The target was a bacterial DUF1232 domain-containing protein, represented by this sequence: MEKTLQKFYDLLPESLRSVAARHSQSLDSATADYLRDELKAYRKQAAAESLKNNCIDIELVDRMIETLKRLLSDFNRFNDAEKMVISAATRYFLDSEDAQLDFSDRFGFDDDLAVLNAALLAIGKEDMIVVRA

The starting binder was a nanobody (VHH): QVQLQESGGGLVQPGGSLRLSCAASGFTDNLYVDSWVRQAPGEGREWVSSILEIVGTTYYADSVKGRFTIARDNVKNTLYLLMDSLKSDDTAVYYCARTHLLEPYDYSWGQGTQVTVSS

In silico complex, binder last:
Amino acid sequence: MEKTLQKFYDLLPESLRSVAARHSQSLDSATADYLRDELKAYRKQAAAESLKNNCIDIELVDRMIETLKRLLSDFNRFNDAEKMVISAATRYFLDSEDAQLDFSDRFGFDDDLAVLNAALLAIGKEDMIVVRA
Amino acid sequence: QVQLQESGGGLVQPGGSLRLSCAASGFTDNLYVDSWVRQAPGEGREWVSSILEIVGTTYYADSVKGRFTIARDNVKNTLYLLMDSLKSDDTAVYYCARTHLLEPYDYSWGQGTQVTVSS
């Protein structure tokens, strides 16, 4: 297994590894654009839901989305393995098997935060690590 | 098992300074976030400041930015909060807290130290 991908999976709790592996897909310009658009739509949905549900930490959501958008905008600066890690973190954040816009199963965003920070560690972007306030 | 112990609280006049310390033990790696959180009487807990162990990046609540400084001595495994220009609004029990980057919902908390800013 490629070293960057192996580091990413090793940083994750075992329960998250199979899901993260499914999301570790290739990333080209069109896919990066698509994922940025999906993040924009997700942010709008989260903002609308936060007006109804004060348990949603919208500031954390914003920080995670902005970090993911920066990685996707700079995707050409990463090698193929690093791109797959970025794709995995983004798709994990966007994918909600139980939460088809239902944030009750995803409030807190703890798994999303752990996956994003594991990805940042694996690709050597410790300066971009997101911390909950 | 992680154990956290705060010290350095006390009574101080407005405009005064204090340094809080938090001794920590039971670490397994360097992927921790150390934080100060305070609780004023009758209020919920308010995040004050955090430091990311691996790179030393610091974060501050707007209410304390420019007045408080978080620091960590990695040799002594001790977290500090240097508090300057203290105001009556800073009166609270101050807790140190620690969490792992990869388990961000699992906090270890200290017992707290009282800071009282009164003339």
């Amino acid at each position: 297994m490629e070293k960057t991908l192996q580091k990413f999976y090793d940083l994750l709790p075992e329960s998250l590894r199979s899901v993260a592996a499914r999301h570790s897909q290739s990333l080209d310009s069109a896919t990066a654009d698509y994922l940025r658009d999906e993040l924009k739509a997700y942010r709008k949905q989260a903002a609308a839901e936060s007006l109804k549900n004060n348990c949603i930490d919208i500031e954390l959501v914003d920080r995670m989305i902005e970090t993911l958008k920066r990685l996707l905008s700079d995707f050409n600066r990463f090698n193929d393995a690093e791109k797959m890690v970025i794709s995995a973190a983004t798709r994990y954040f966007l994918d909600s098997e139980d939460a088809q816009l239902d944030f009750s199963d995803r409030f807190g965003f703890d798994d999303d935060l752990a996956v994003l920070n594991a990805a940042l560690l694996a690709i050597g972007k410790e300066d971009m690590i997101v911390v909950r306030a | 098992q992680v154990q956290l112990q705060e010290s350095g609280g006390g009574l101080v006049q407005p405009g005064g300074s204090l340094r809080l310390s938090c001794a920590a033990s039971g670490f397994t790696d360097n992927l921790y976030v150390d934080s100060w959180v305070r609780q004023a009487p009758g209020e919920g807990r308010e995040w004050v400041s955090s430091i990311l162990e691996i790179v030393g990046t610091t974060y501050y609540a707007d209410s304390v930015k420019g007045r408080f400084t978080i620091a960590r001595d990695n040799v002594k495994n001790t977290l500090y909060l240097l508090m300057d220009s203290l105001k009556s609004d800073d009166t609270a029990v101050y807790y140190c807290a620690r969490t792992h980057l990869l388990e961000p919902y699992d906090y270890s908390w200290g017992q707290g130290t009282q800071v009282t800013v009164s003339s």

The site combined helical target residues, including Leu11, Asp110, Asn117, Leu121 and Glu126, with a loop bearing Ile129, Val131, Arg132 and Ala133. All three binding loops of the nanobody (CDR1 to CDR3) reached it, as did framework Trp47. Numbering is sequential along each chain. All structures and binding effects were computed, and would need to be confirmed by experiment.

## Variant 1: Tyr59 and Tyr107

Mutating binder tyrosine 59 to glycine and tyrosine 107 to leucine was predicted to impair binding severely. Tyr59 in CDR2 had rested on target Val131, while Tyr107 in CDR3 grazed target Arg132. The variant could not be placed reliably, and neither mutation could be blamed alone.

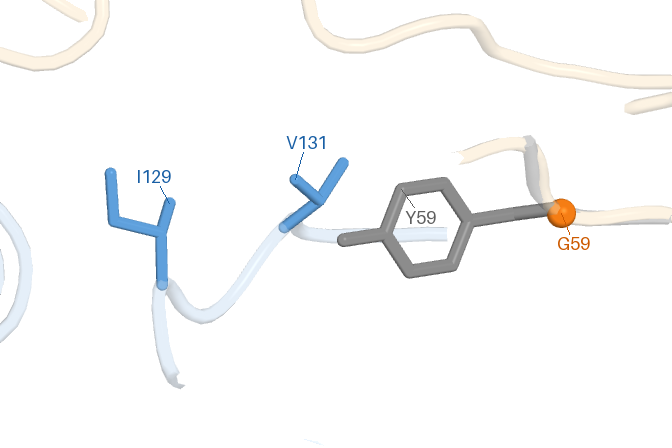
Tyrosine 59 to glycine, overlaid on the earlier pose, with the old side chain gray, the new residue orange and target Ile129 and Val131 blue. Only one of the repeated predictions is pictured each time, with dashes for its possible hydrogen bonds; some don't hold up in repeat predictions, and the text doesn't count them.

## Variant 2: Thr99 and Tyr107

With threonine 99 changed to glutamate and tyrosine 107 to arginine, both in CDR3, predicted affinity rose, and both were carried forward. Thr99 had lacked a stable contact, whereas Glu99 brushed target Arg132, as did position 107 before and after. Glutamate may have offered some charge attraction, but such marginal contacts explained little.

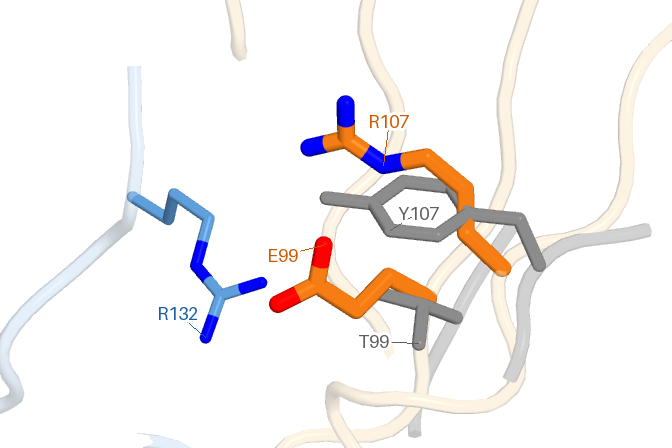
Threonine 99 to glutamate and tyrosine 107 to arginine, with target Arg132.

## Variant 3: Leu31

Changing leucine 31 to tryptophan in CDR1 made binding far less likely, by the model. The indole kept leucine's contact with target Leu121 and reached target Leu11, while binder Tyr105 gained a hydrogen bond to target Asp111. These additions did not explain the decline, although the ring may have been too bulky.

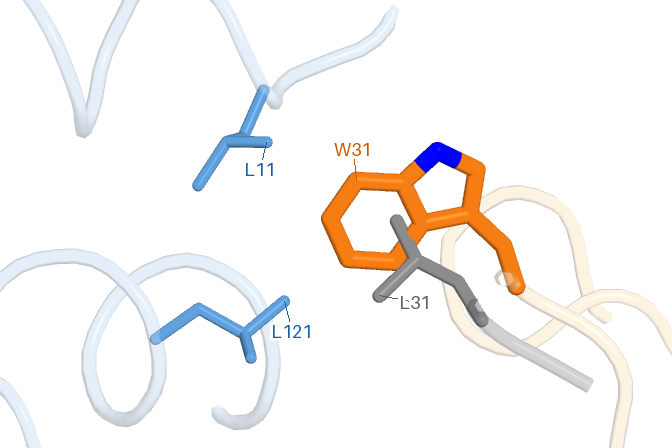
Leucine 31 to tryptophan, with target Leu11 and Leu121.

## Variant 4: Tyr59 and Leu102

The predicted effect of tyrosine 59 to tryptophan with leucine 102 to histidine was strongly negative. Tyr59 had contacted target Val131, and Leu102 in CDR3 had nestled among target Leu11, Asn117, Ala118 and Leu121. No dependable binding arrangement emerged. Polar histidine may have suited that largely nonpolar patch poorly, though its effect was not isolated.

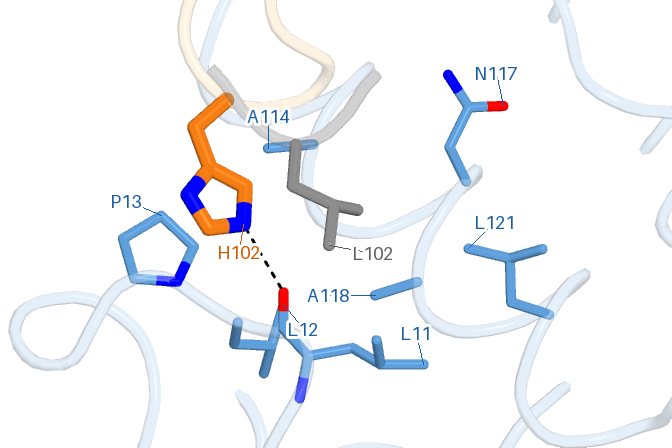
Leucine 102 to histidine, with target residues including Leu11, Asn117, Ala118 and Leu121.

## Variant 5: Val33

Valine 33 to isoleucine, in CDR1, was inferior by the score to the best design so far. Both side chains lay against target Val131, so the extra carbon found no new partner and perhaps crowded an existing fit.

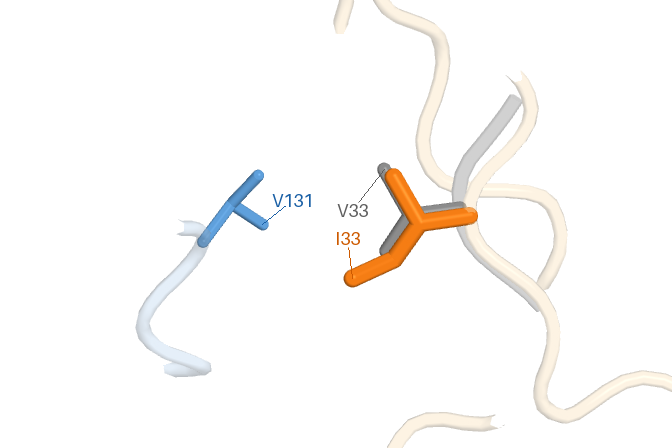
Valine 33 to isoleucine, with target Val131.

## Variant 6: Leu101

Predicted affinity fell sharply on mutating leucine 101 to glutamine in CDR3. Leucine had leaned on target Ile129, whereas the variant's placement was uncertain. A polar amide was probably a poor substitute in this hydrophobic contact.

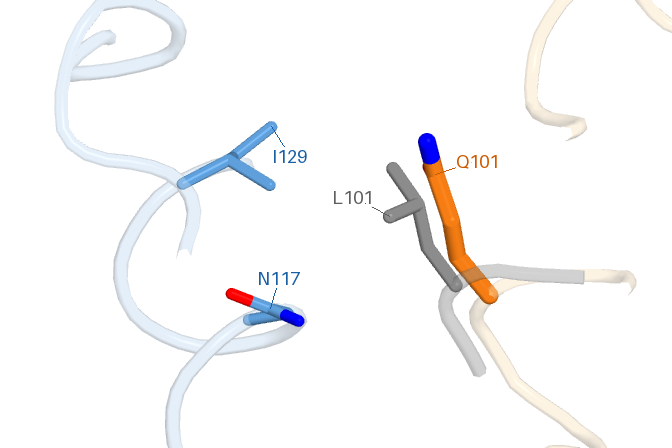
Leucine 101 to glutamine, overlaid on the earlier pose, with target Asn117 and Ile129.

## Variant 7: Leu31 and Glu99

Leucine 31 to phenylalanine, paired with glutamate 99 to alanine, was far inferior by the score. Position 31 traded packing against target Leu121 for a glancing contact with Leu11, and position 99 lost touch with target Arg132. Either loss could have mattered, and a new hydrogen bond from binder Tyr59 to the target's Ile129 backbone did not compensate.

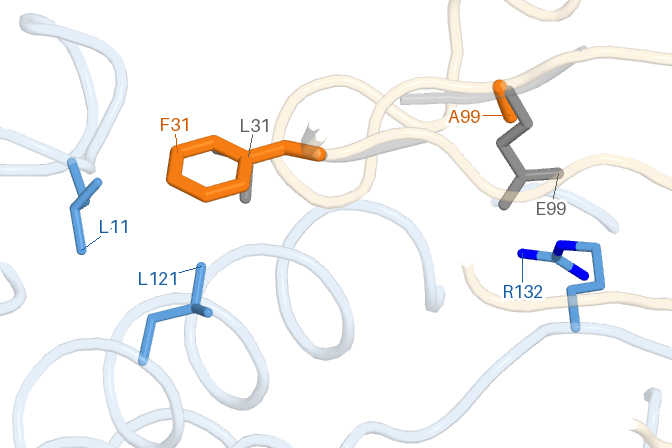
Leucine 31 to phenylalanine and glutamate 99 to alanine, with target Leu11, Leu121 and Arg132.

## Variant 8: Leu52

By the model, changing leucine 52 to phenylalanine left the nanobody much less likely to bind. This CDR2 leucine had sat against target Ile129, and the variant yielded no trustworthy pose. The larger, rigid ring may not have fitted the space.

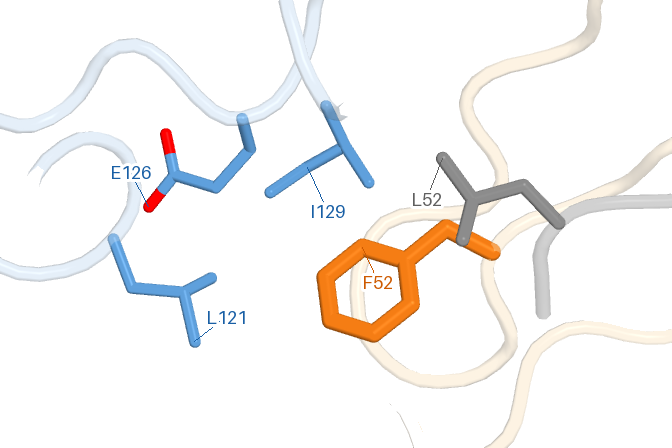
Leucine 52 to phenylalanine, with target Leu121, Glu126 and Ile129.

## Variant 9: Leu102 and Arg107

Together, leucine 102 to phenylalanine and arginine 107 to serine were predicted to impair binding greatly. Phe102 kept leucine's partners and added target Ala114, while Ser107 lost the faint contact with target Arg132. Binder Leu31, Pro104 and Tyr105 separated from target Leu121, Leu113 and Asp110, respectively, suggesting that the ring might have displaced its neighbours.

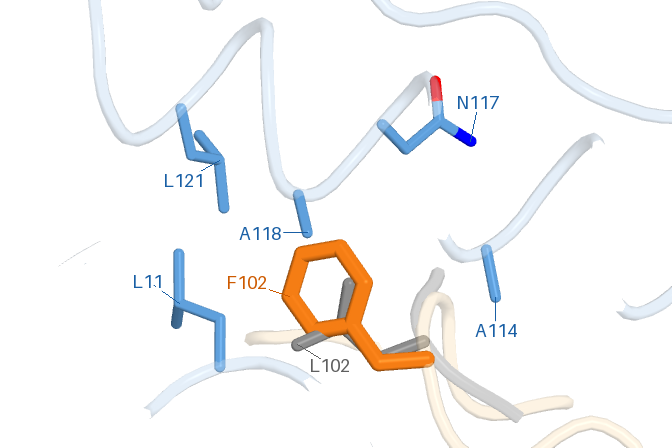
Leucine 102 to phenylalanine, with target Leu11, Ala114, Asn117, Ala118 and Leu121.

## Variant 10: Tyr59 and Tyr105

Tyrosine 59 to phenylalanine with tyrosine 105 to histidine had a negative predicted effect. Position 59 still met target Val131, and position 105 in CDR3 still met target Asp110, so the contacts left the result unexplained.

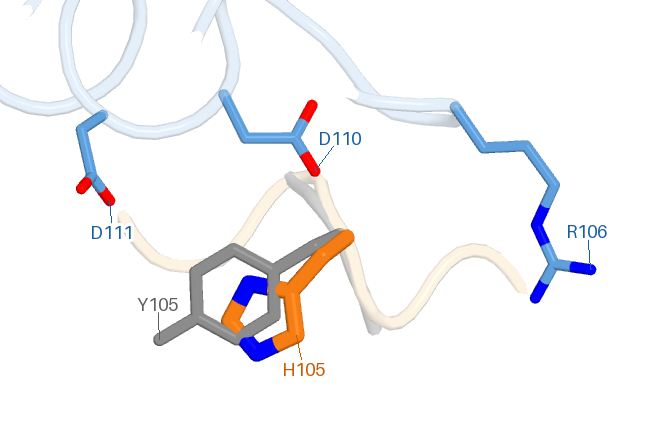
Tyrosine 105 to histidine, with target Arg106, Asp110 and Asp111.

## Variant 11: Tyr59 and Pro104

When tyrosine 59 was changed to glutamate and proline 104 to asparagine, predicted affinity fell steeply. Position 59 left target Val131 and only skimmed target Arg63. In CDR3, Asn104 kept proline's contact with target Asp110 and hydrogen-bonded to its backbone, but lost target Leu113. Binder Tyr105 also gained a hydrogen bond to target Asp111. The lost nonpolar packing plausibly outweighed these polar gains.

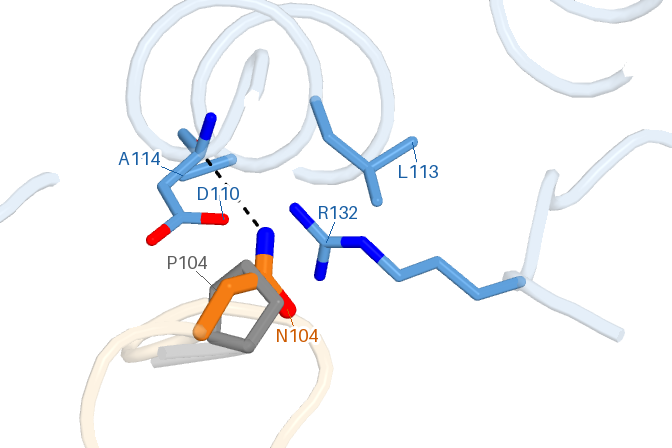
Proline 104 to asparagine, with target Asp110, Leu113, Ala114 and Arg132.

## Variant 12: Tyr59

On its own, tyrosine 59 to leucine was predicted to impair binding. The residue moved from target Val131 to Asp127 and Ile129. Framework Val37 and Arg45 gained target Ala133, and Trp47 gained target Val131, but binder Val33 lost Val131, and binder Leu31 and Leu102 lost target Leu121. Tyrosine thus appeared to help set the nanobody's orientation.

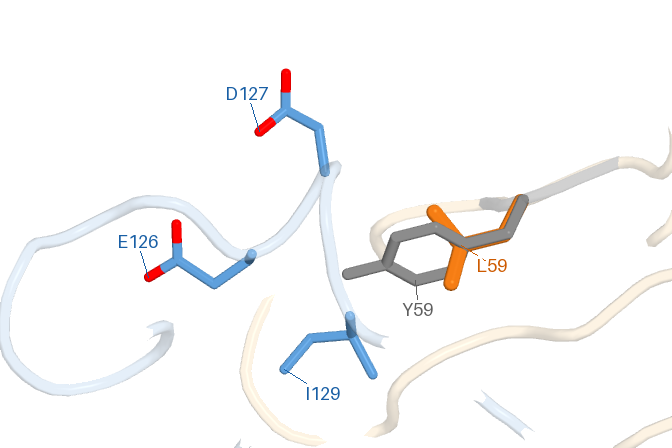
Tyrosine 59 to leucine, with the old binder overlaid on the new pose beside target Glu126, Asp127 and Ile129.

## Variant 13: Val33 and Pro104

Combining valine 33 to tyrosine with proline 104 to arginine made binding less likely, by the model. Tyr33 retained target Val131 and added packing and a backbone hydrogen bond at target Arg132. Arg104 retained target Asp110 but exchanged Leu113 for a salt bridge with Asp111. Binder Tyr59 lost target Val131, so new polar bonds may again have failed to repay lost packing.

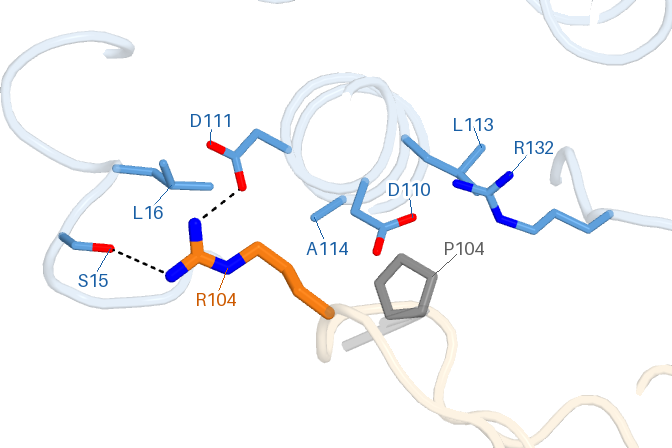
Proline 104 to arginine, with target residues including Asp110, Asp111 and Leu113.

## Variant 14: Val55

Valine 55 to tyrosine in CDR2 had a strongly negative predicted effect. Both residues contacted target Glu126, but binder Leu31 came away from target Leu121, possibly because accommodating the ring shifted the nanobody.

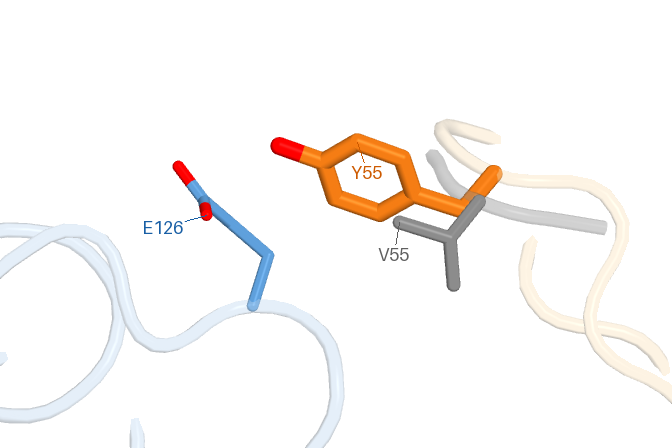
Valine 55 to tyrosine, with target Glu126.

## Variant 15: Thr57 and Leu101

Threonine 57 to lysine with leucine 101 to isoleucine was superior by the score and became the best design so far. Position 57 in CDR2, previously without a consistent partner, now lightly touched the oppositely charged target Asp127. Ile101 kept target Ile129, added Asn117 and Leu121, and hydrogen-bonded to Asn117 through its own backbone. Branching nearer the backbone may have improved the fit, although the mutations were not tested separately.

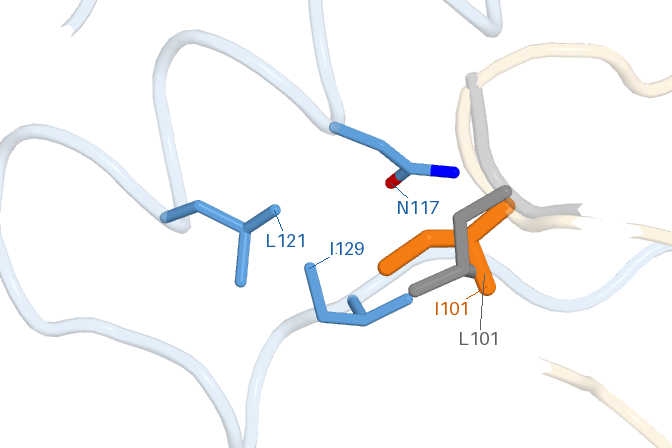
Leucine 101 to isoleucine, with target Asn117, Leu121 and Ile129.

## Variant 16: Leu52 and Arg107

Mutating leucine 52 to methionine and arginine 107 to tyrosine brought a large fall in predicted affinity. Position 52 stayed against target Ile129, but position 107 lost its tenuous contact with target Arg132, and binder Tyr59 left target Val131. Either methionine's flexibility or the lost charge might have contributed.

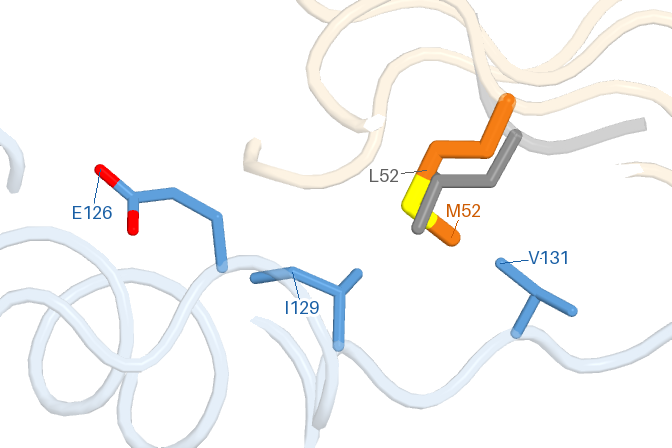
Leucine 52 to methionine, with target Glu126, Ile129 and Val131.

## Variant 17: Tyr105

Tyrosine 105 to glycine was predicted to improve binding and was retained. The ring had pressed against target Asp110, whereas glycine only grazed target Asp110 and Arg132. The contacts alone did not explain the gain. Removing the ring may have left the carboxylate better hydrated or allowed CDR3 to relax.

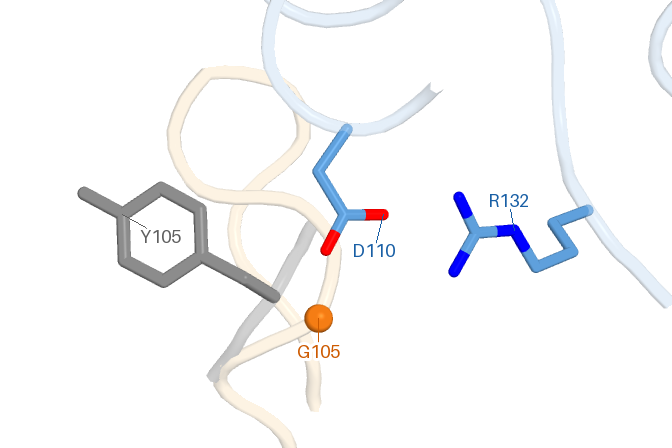
Tyrosine 105 to glycine, with target Asp110 and Arg132.

## The final design and the target's preferences

Variant 17 was the best design overall: QVQLQESGGGLVQPGGSLRLSCAASGFTDNLYVDSWVRQAPGEGREWVSSILEIVGKTYYADSVKGRFTIARDNVKNTLYLLMDSLKSDDTAVYYCAREHILEPGDRSWGQGTQVTVSS

It carried Lys57, Glu99, Ile101, Gly105 and Arg107, was far superior to the starting nanobody by the score, and had a confidently predicted interface.

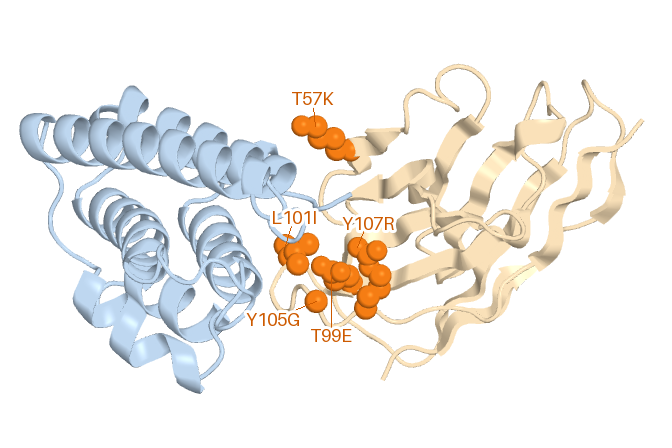
The final complex, with the target pale blue, the binder pale orange and side chains differing from the start as orange spheres.

The predictions favored a largely hydrophobic interface of closely fitting side chains. In CDR3, Ile101 bridged target Leu121 and Ile129 while its backbone bonded to Asn117, Leu102 covered the patch around target Leu11 and Ala118, and Pro104 lay against target Asp110, Leu113 and Ala114. The other loops were best served by Leu31 on target Leu121, Val33 and Tyr59 on target Val131, Leu52 on target Ile129 and Val131, and Val55 on target Glu126. Binder Trp47 and Ile54 also made contact but were never varied.

At the margins, the predictions favored glycine at binder position 105 and, on the evidence of paired mutations only, Lys57, Glu99 and Arg107. They disfavored enlarging the aliphatic residues at 31, 33, 52 and 55, placing polar glutamine at 101, replacing Tyr59, and trading nonpolar packing for hydrogen bonds or salt bridges. Replacements of Leu102 and Pro104 also fared poorly, though always alongside another mutation.